The target is an X8 domain-containing protein from Gossypium.

Target sequence: MKPGQPLPKPVQPMPSPPADNAKKFCVPKPEATDAQLQNNLDYACGQGIDCRPIQAGGVCVEPATVRSRAAFAMNSYFKSKLGVDSACDFGGTGQLTTVDPSYGNCRYV

Starting nanobody, numbered sequentially along the chain: QVQLVESGGGLVQAGGSLRLSCAASGRTFSIYVMGWFRQAPGKERESVAAIIWSNGNAHYADSVKGRFTISRDNSKNTVYLQMNSLKPEDTAVYYCAAVTLTRGGSDPDGLYWGQGTQVTVSS

Every structure and every effect on binding described here is a computer prediction, not a measurement.

## Mutant 1: position 52

The first mutation is I to T at position 52, in CDR2 of the starting nanobody, which serves as the template. I52 rests against the target's I49 and S80. Predicted affinity decreases sharply, and the mutant cannot be placed reliably on the target. Threonine keeps the branched shape but is shorter and more polar, so it probably covers I49 poorly.

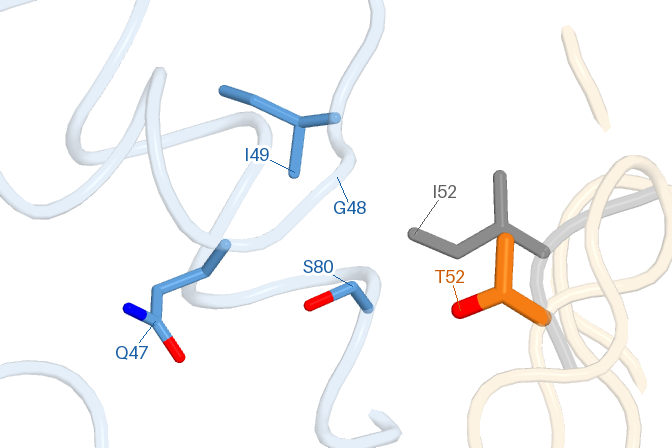
I to T at position 52 near target Q47, G48, I49 and S80, with the old side chain in gray, the new one in orange and target residues in blue. Throughout, dashed lines are the polar contacts of just the one model drawn; a bond that most other predictions lack is treated as absent in the text.

## Mutant 2: position 32

In CDR1, Y32 hydrogen-bonds to the backbone of target S76 and lies against target K79 and V109. Changing Y to H at position 32 brings a large decrease in predicted affinity. No dependable binding mode emerges. The smaller ring likely cannot reach that backbone while also covering the neighboring side chains.

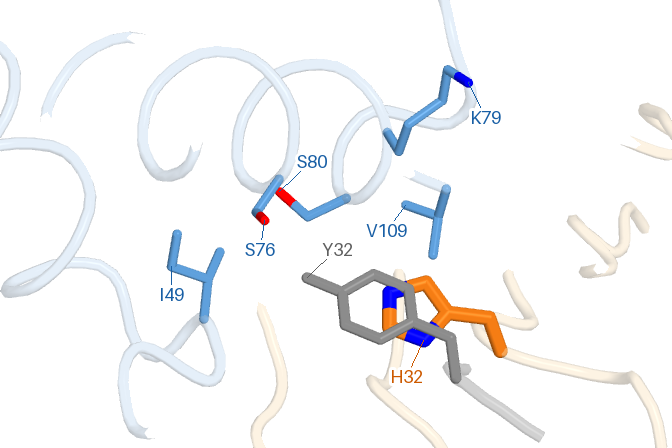
Y to H at position 32, with target I49, S76, K79, S80 and V109.

## Mutant 3: position 59

The next mutation is H to Y at position 59, in CDR2, where the histidine touches target K81 and hydrogen-bonds to it. Predicted affinity decreases. The modelled complex is too uncertain to show new contacts, but tyrosine may be too long for the space beside K81.

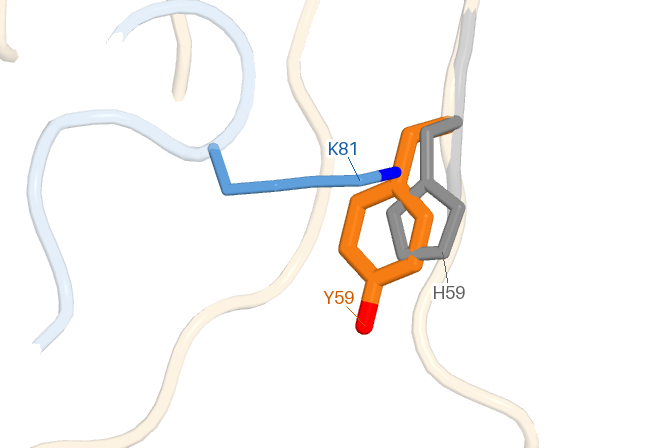
H to Y at position 59, overlaid on the template's pose beside target K81.

## Mutant 4: position 109

The nanobody's D109, in CDR3, has no consistent contact with the target. With D to H at position 109, predicted affinity is essentially unchanged. The histidine hydrogen-bonds to the backbone of target Y108 and leans on target Y108 and V109, yet these added contacts bring no evident benefit. The template keeps its aspartate.

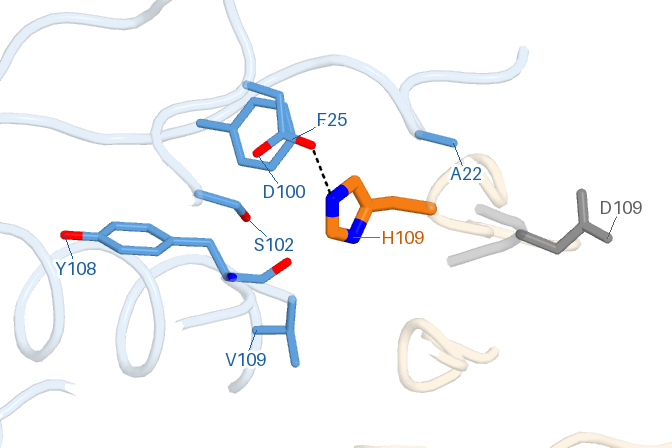
D to H at position 109, with target residues including Y108 and V109.

## Mutant 5: positions 32 and 35

This mutant combines two CDR1 mutations, Y to L at position 32 and G to V at position 35. Y32 bonds to the target's S76 backbone and contacts its K79 and V109, while G35 only grazes target L82. Predicted affinity decreases greatly, with no trustworthy pose. Leucine cannot make tyrosine's hydrogen bond, and valine may crowd the space near L82, but their effects cannot be separated.

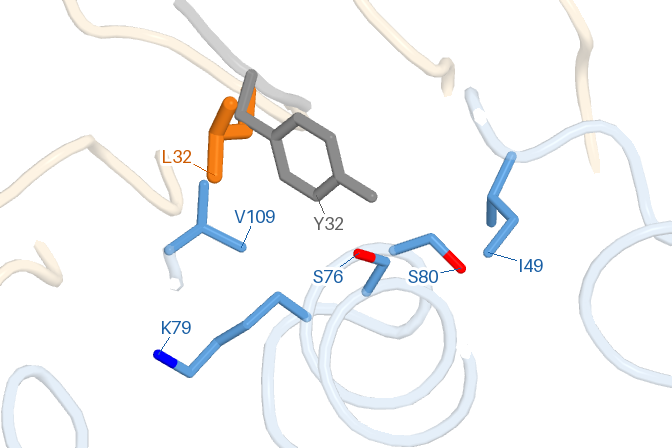
Y to L at position 32, overlaid on the template's pose near target S76, K79 and V109.

## Mutant 6: position 52

Here the mutation is I to M at position 52, replacing the side chain that meets target I49 and S80. The result is a decrease in predicted affinity. The nanobody settles a little differently, and methionine touches S80 but not I49. Hydrophobic character alone seems insufficient, since this flexible chain lacks isoleucine's compact shape.

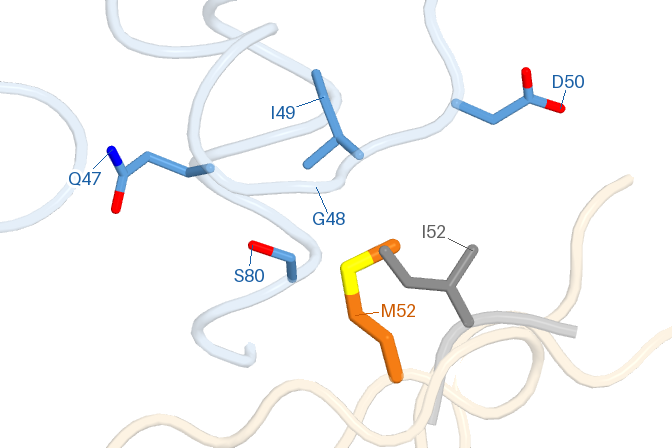
I to M at position 52, with target Q47, G48, I49, D50 and S80.

## Mutant 7: position 57

N57, in CDR2, makes only glancing contact with target G48. On changing N to Y at position 57, predicted affinity increases greatly. The tyrosine lies against target Q47 and G48. Nearby, the nanobody's I52 gains contact with G48, and its H59 gains contact with Q47 while losing the hydrogen bond to target K81.

Glycine leaves the backbone of a loop accessible, and a flat aromatic ring can cover such a surface well, which probably explains the gain. This mutant becomes the template.

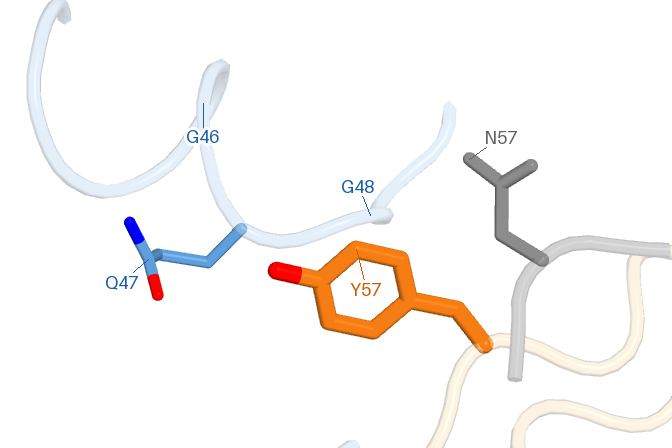
N to Y at position 57, with target G46, Q47 and G48.

## Mutant 8: position 99

In the new template, V99 of CDR3 sits against target K79 and L82. The mutation is V to W at position 99. A steep decrease in predicted affinity follows, and no credible complex is found. The bulky indole ring probably cannot fit where valine sits.

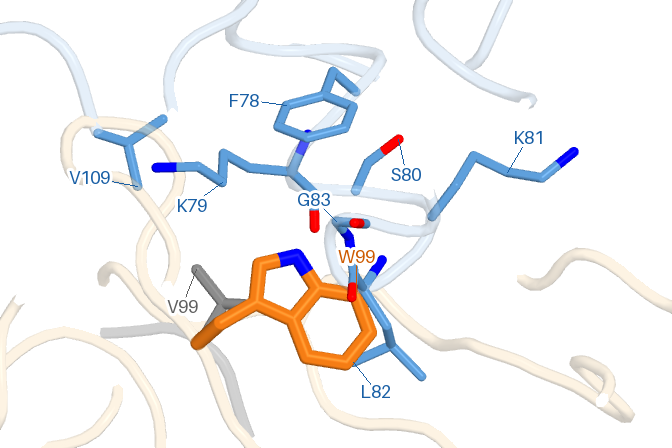
V to W at position 99, overlaid on the template's pose near target residues including K79 and L82.

## Mutant 9: position 52

I52 now touches target G48, I49 and S80. Exchanging I for its isomer L at position 52 decreases predicted affinity. Leucine reaches the same target residues, but the nanobody moves and its V99 loses contact with target K79. Moving the side chain's branch point may be enough to disturb the fit elsewhere.

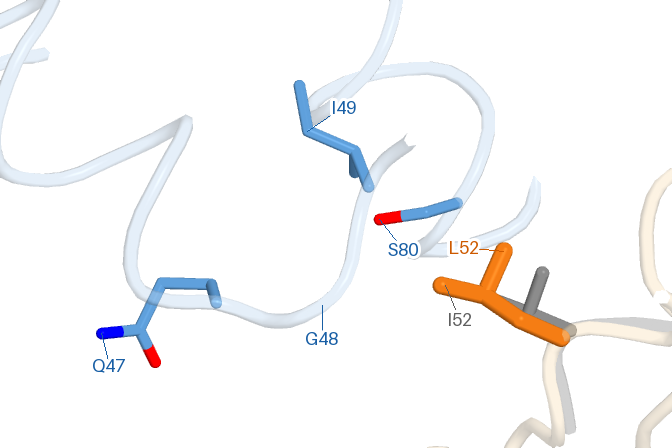
I to L at position 52, with target Q47, G48, I49 and S80.

## Mutant 10: positions 32 and 102

Y to S at position 32 comes together with T to I at position 102, in CDR3. Y32 bonds to the target's S76 backbone and touches its K79, S80 and V109, while T102 hydrogen-bonds to target K23. Predicted affinity decreases by a wide margin, leaving the binding mode unresolved. Serine gives up the aromatic surface and isoleucine gives up a hydroxyl, so either or both could be responsible.

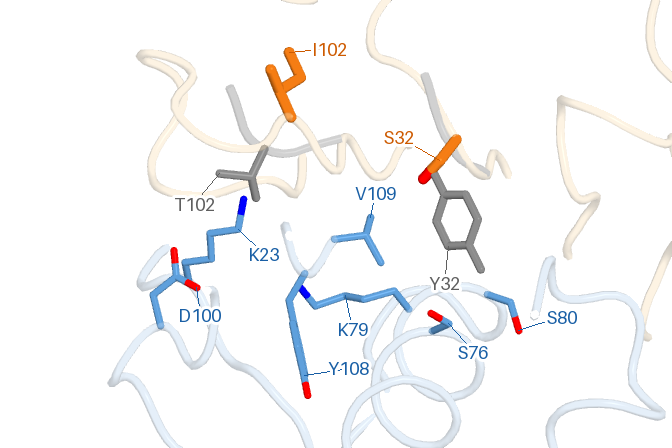
Y to S at position 32 and T to I at position 102, overlaid on the template's pose near target residues including K23, S76, K79 and V109.

## Mutant 11: position 33

V33, in CDR1, nestles against target S80 and L82. With V to Y at position 33, there is a large decrease in predicted affinity. The mutant has no reliable placement. The nanobody approaches the end of a target helix closely here, likely leaving no room for a ring.

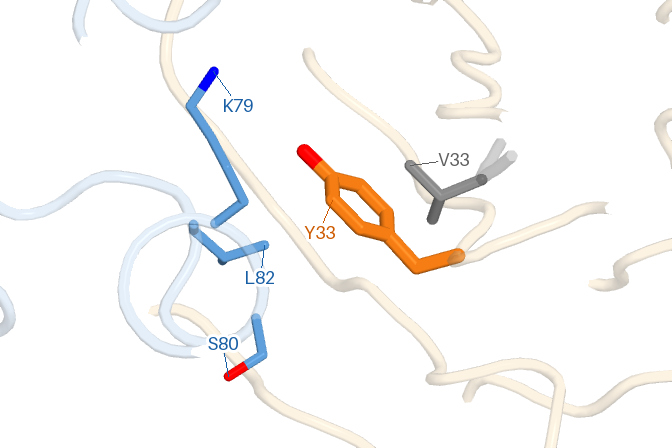
V to Y at position 33, with target K79, S80 and L82.

## Mutant 12: positions 99 and 101

Both mutations lie in CDR3: V to I at position 99 and L to T at position 101. V99 contacts target K79 and L82, and L101 contacts target V109. Predicted affinity increases.

In a somewhat altered pose, I99 keeps valine's partners, T101 only brushes target V109, and the nanobody's Y32 loses contact with target S80. These contacts do not explain the gain. Isoleucine's extra carbon may fill the space by L82 better, but neither mutation is tested alone. Both enter the template.

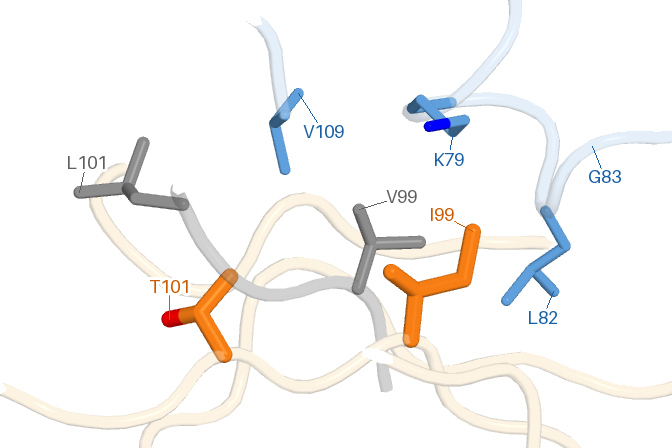
V to I at position 99 and L to T at position 101, with target K79, L82, G83 and V109.

## Mutant 13: positions 33 and 110

This mutant pairs V to Q at position 33 with G to M at position 110, in CDR3. V33 touches target S80 and L82, whereas G110 has no lasting target contact. Predicted affinity decreases strongly, and the complex cannot be modelled with confidence. Glutamine may be too long and polar for its site, or losing glycine may strain CDR3.

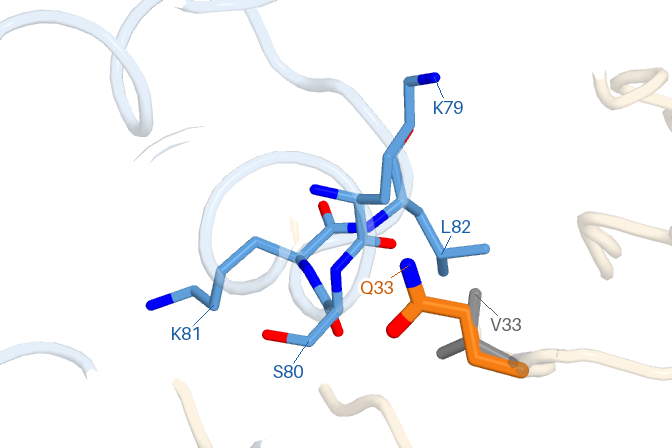
V to Q at position 33, overlaid on the template's pose near target K79, S80, K81 and L82.

## Mutant 14: positions 33 and 109

V to T at position 33 is combined with D to P at position 109. V33 lies against target S80 and L82, and D109 just reaches target K23. The pair causes a large decrease in predicted affinity.

The nanobody adopts a different binding mode, with T33 hydrogen-bonding to the target's S80 backbone and touching its K81 and L82, and P109 making no regular contact. A hydroxyl at 33 may favor a poorer arrangement, or proline may distort CDR3.

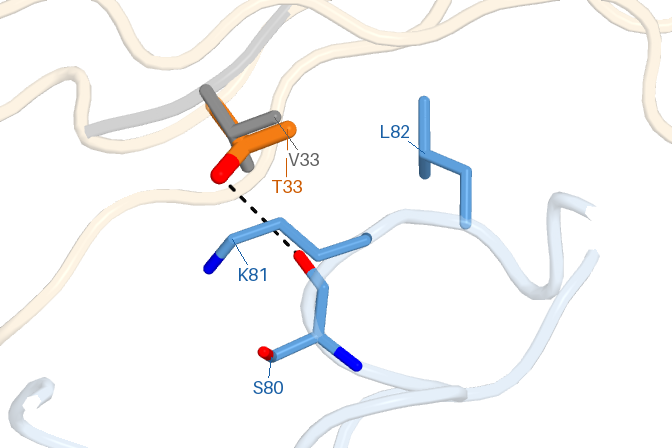
V to T at position 33, with the template overlaid on the mutant's pose near target S80, K81 and L82.

## Mutant 15: position 52

The mutation I to K at position 52 puts a charged side chain where isoleucine meets target G48, I49 and S80. Predicted affinity decreases drastically. Lysine only skims target G48, I49 and D50, and the nanobody repositions, bringing its framework W113 against target P17. Proximity to the acidic D50 apparently cannot make up for the lost nonpolar fit.

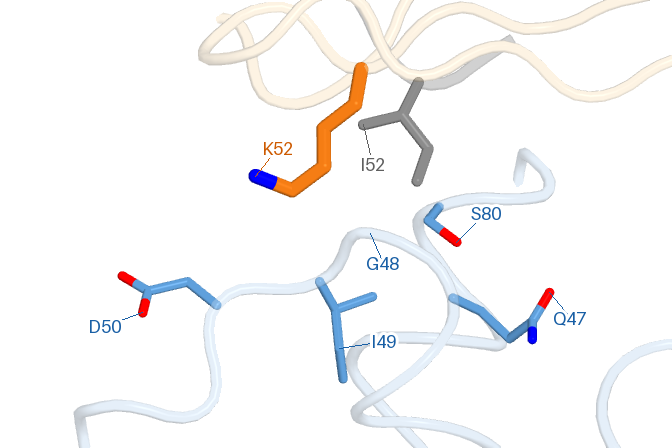
I to K at position 52, with target Q47, G48, I49, D50 and S80.

## Mutant 16: position 109

D to E at position 109 lengthens an acidic side chain that is in marginal contact with target K23. Predicted affinity stays about level. Glutamate finds no stable partner, although the nanobody's Y32 regains contact with target S80. As with histidine, this position seems to contribute little, and the template is retained.

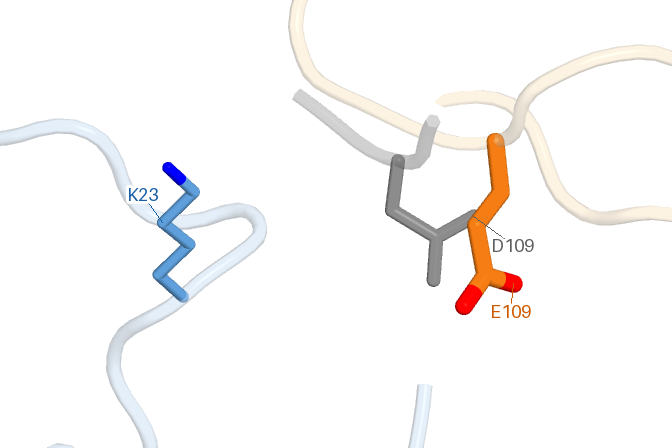
D to E at position 109, beside target K23.

## Mutant 17: position 59

H59 now touches target Q47, S80 and K81 and hydrogen-bonds to S80. After a change of H to W at position 59, predicted affinity decreases sharply. The nanobody is displaced, and tryptophan retains only the contact with K81. Together with the tyrosine mutant, this suggests that the site suits a small polar ring better than a larger one.

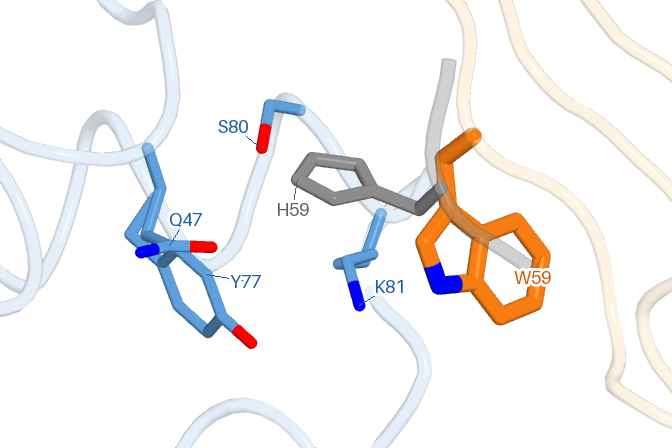
H to W at position 59, with target Q47, Y77, S80 and K81.

## Mutant 18: position 33

The mutation V to A at position 33 trims the side chain that contacts target S80 and L82. Predicted affinity increases. Alanine touches only S80, and the nanobody's A97 also loses contact with L82, but its Y32 gains target S80 and its T101 sits more closely against target V109. A smaller residue may let the neighboring loops settle onto the target, consistent with the poor showing of tyrosine here. The mutation is kept.

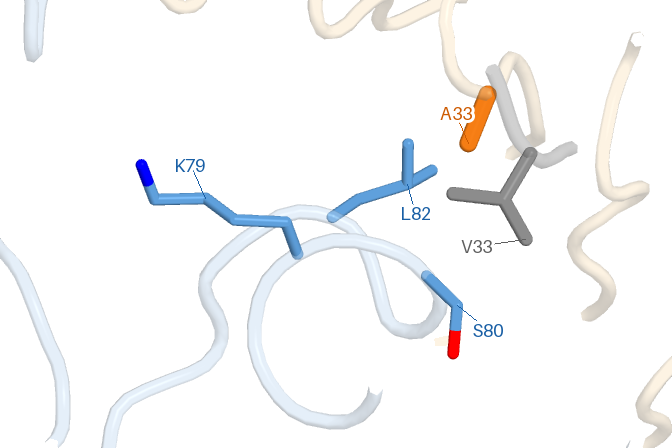
V to A at position 33, with target K79, S80 and L82.

## The resulting design

The best design overall is mutant 18, whose predicted affinity is far higher than that of the starting nanobody and whose interface is modelled with confidence. It carries V to A at position 33, N to Y at position 57, V to I at position 99 and L to T at position 101.

Final sequence: QVQLVESGGGLVQAGGSLRLSCAASGRTFSIYAMGWFRQAPGKERESVAAIIWSNGYAHYADSVKGRFTISRDNSKNTVYLQMNSLKPEDTAVYYCAAITTTRGGSDPDGLYWGQGTQVTVSS

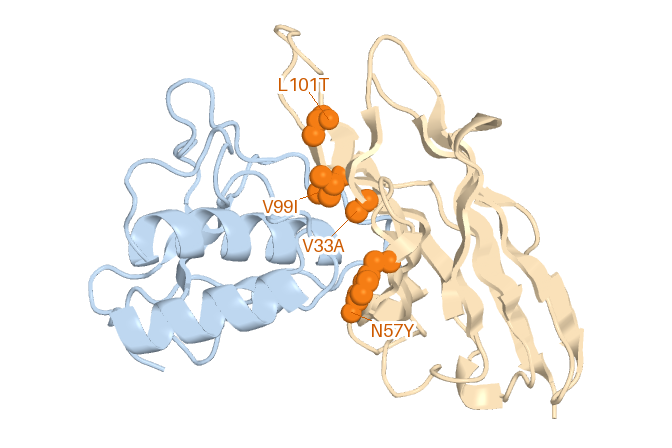
The whole final complex, with the target in pale blue, the nanobody in pale orange and the side chains that differ from the start as orange spheres.

## What this target wants from a binder

The predictions favor a close fit around the target's helical S76 to K81 stretch, the adjoining L82 and the Q47 to I49 loop. On the helix side, they favor tyrosine at nanobody position 32, bonding to the S76 backbone, and a small alanine at 33 against S80. Target L82 is met by the nanobody's F37 and A50, which were never varied, and by a medium-sized branched residue at 99, where isoleucine is favored in combination with threonine at 101.

On the loop side, the predictions favor isoleucine specifically at 52, tyrosine at 57 to cover target Q47 and G48, and histidine at 59 between target Q47 and K81. The nanobody's D109 forms salt bridges with target K23 and R107 in the final model, although histidine and glutamate did about as well in earlier templates.

The predictions disfavor large rings at 33, 59 and 99, smaller residues at 32, and polar, charged or differently shaped replacements at 52. They also caution against judging by added contacts alone: histidine at 109 makes new ones without benefit, while alanine at 33 gives up its contact with L82 and still increases predicted affinity.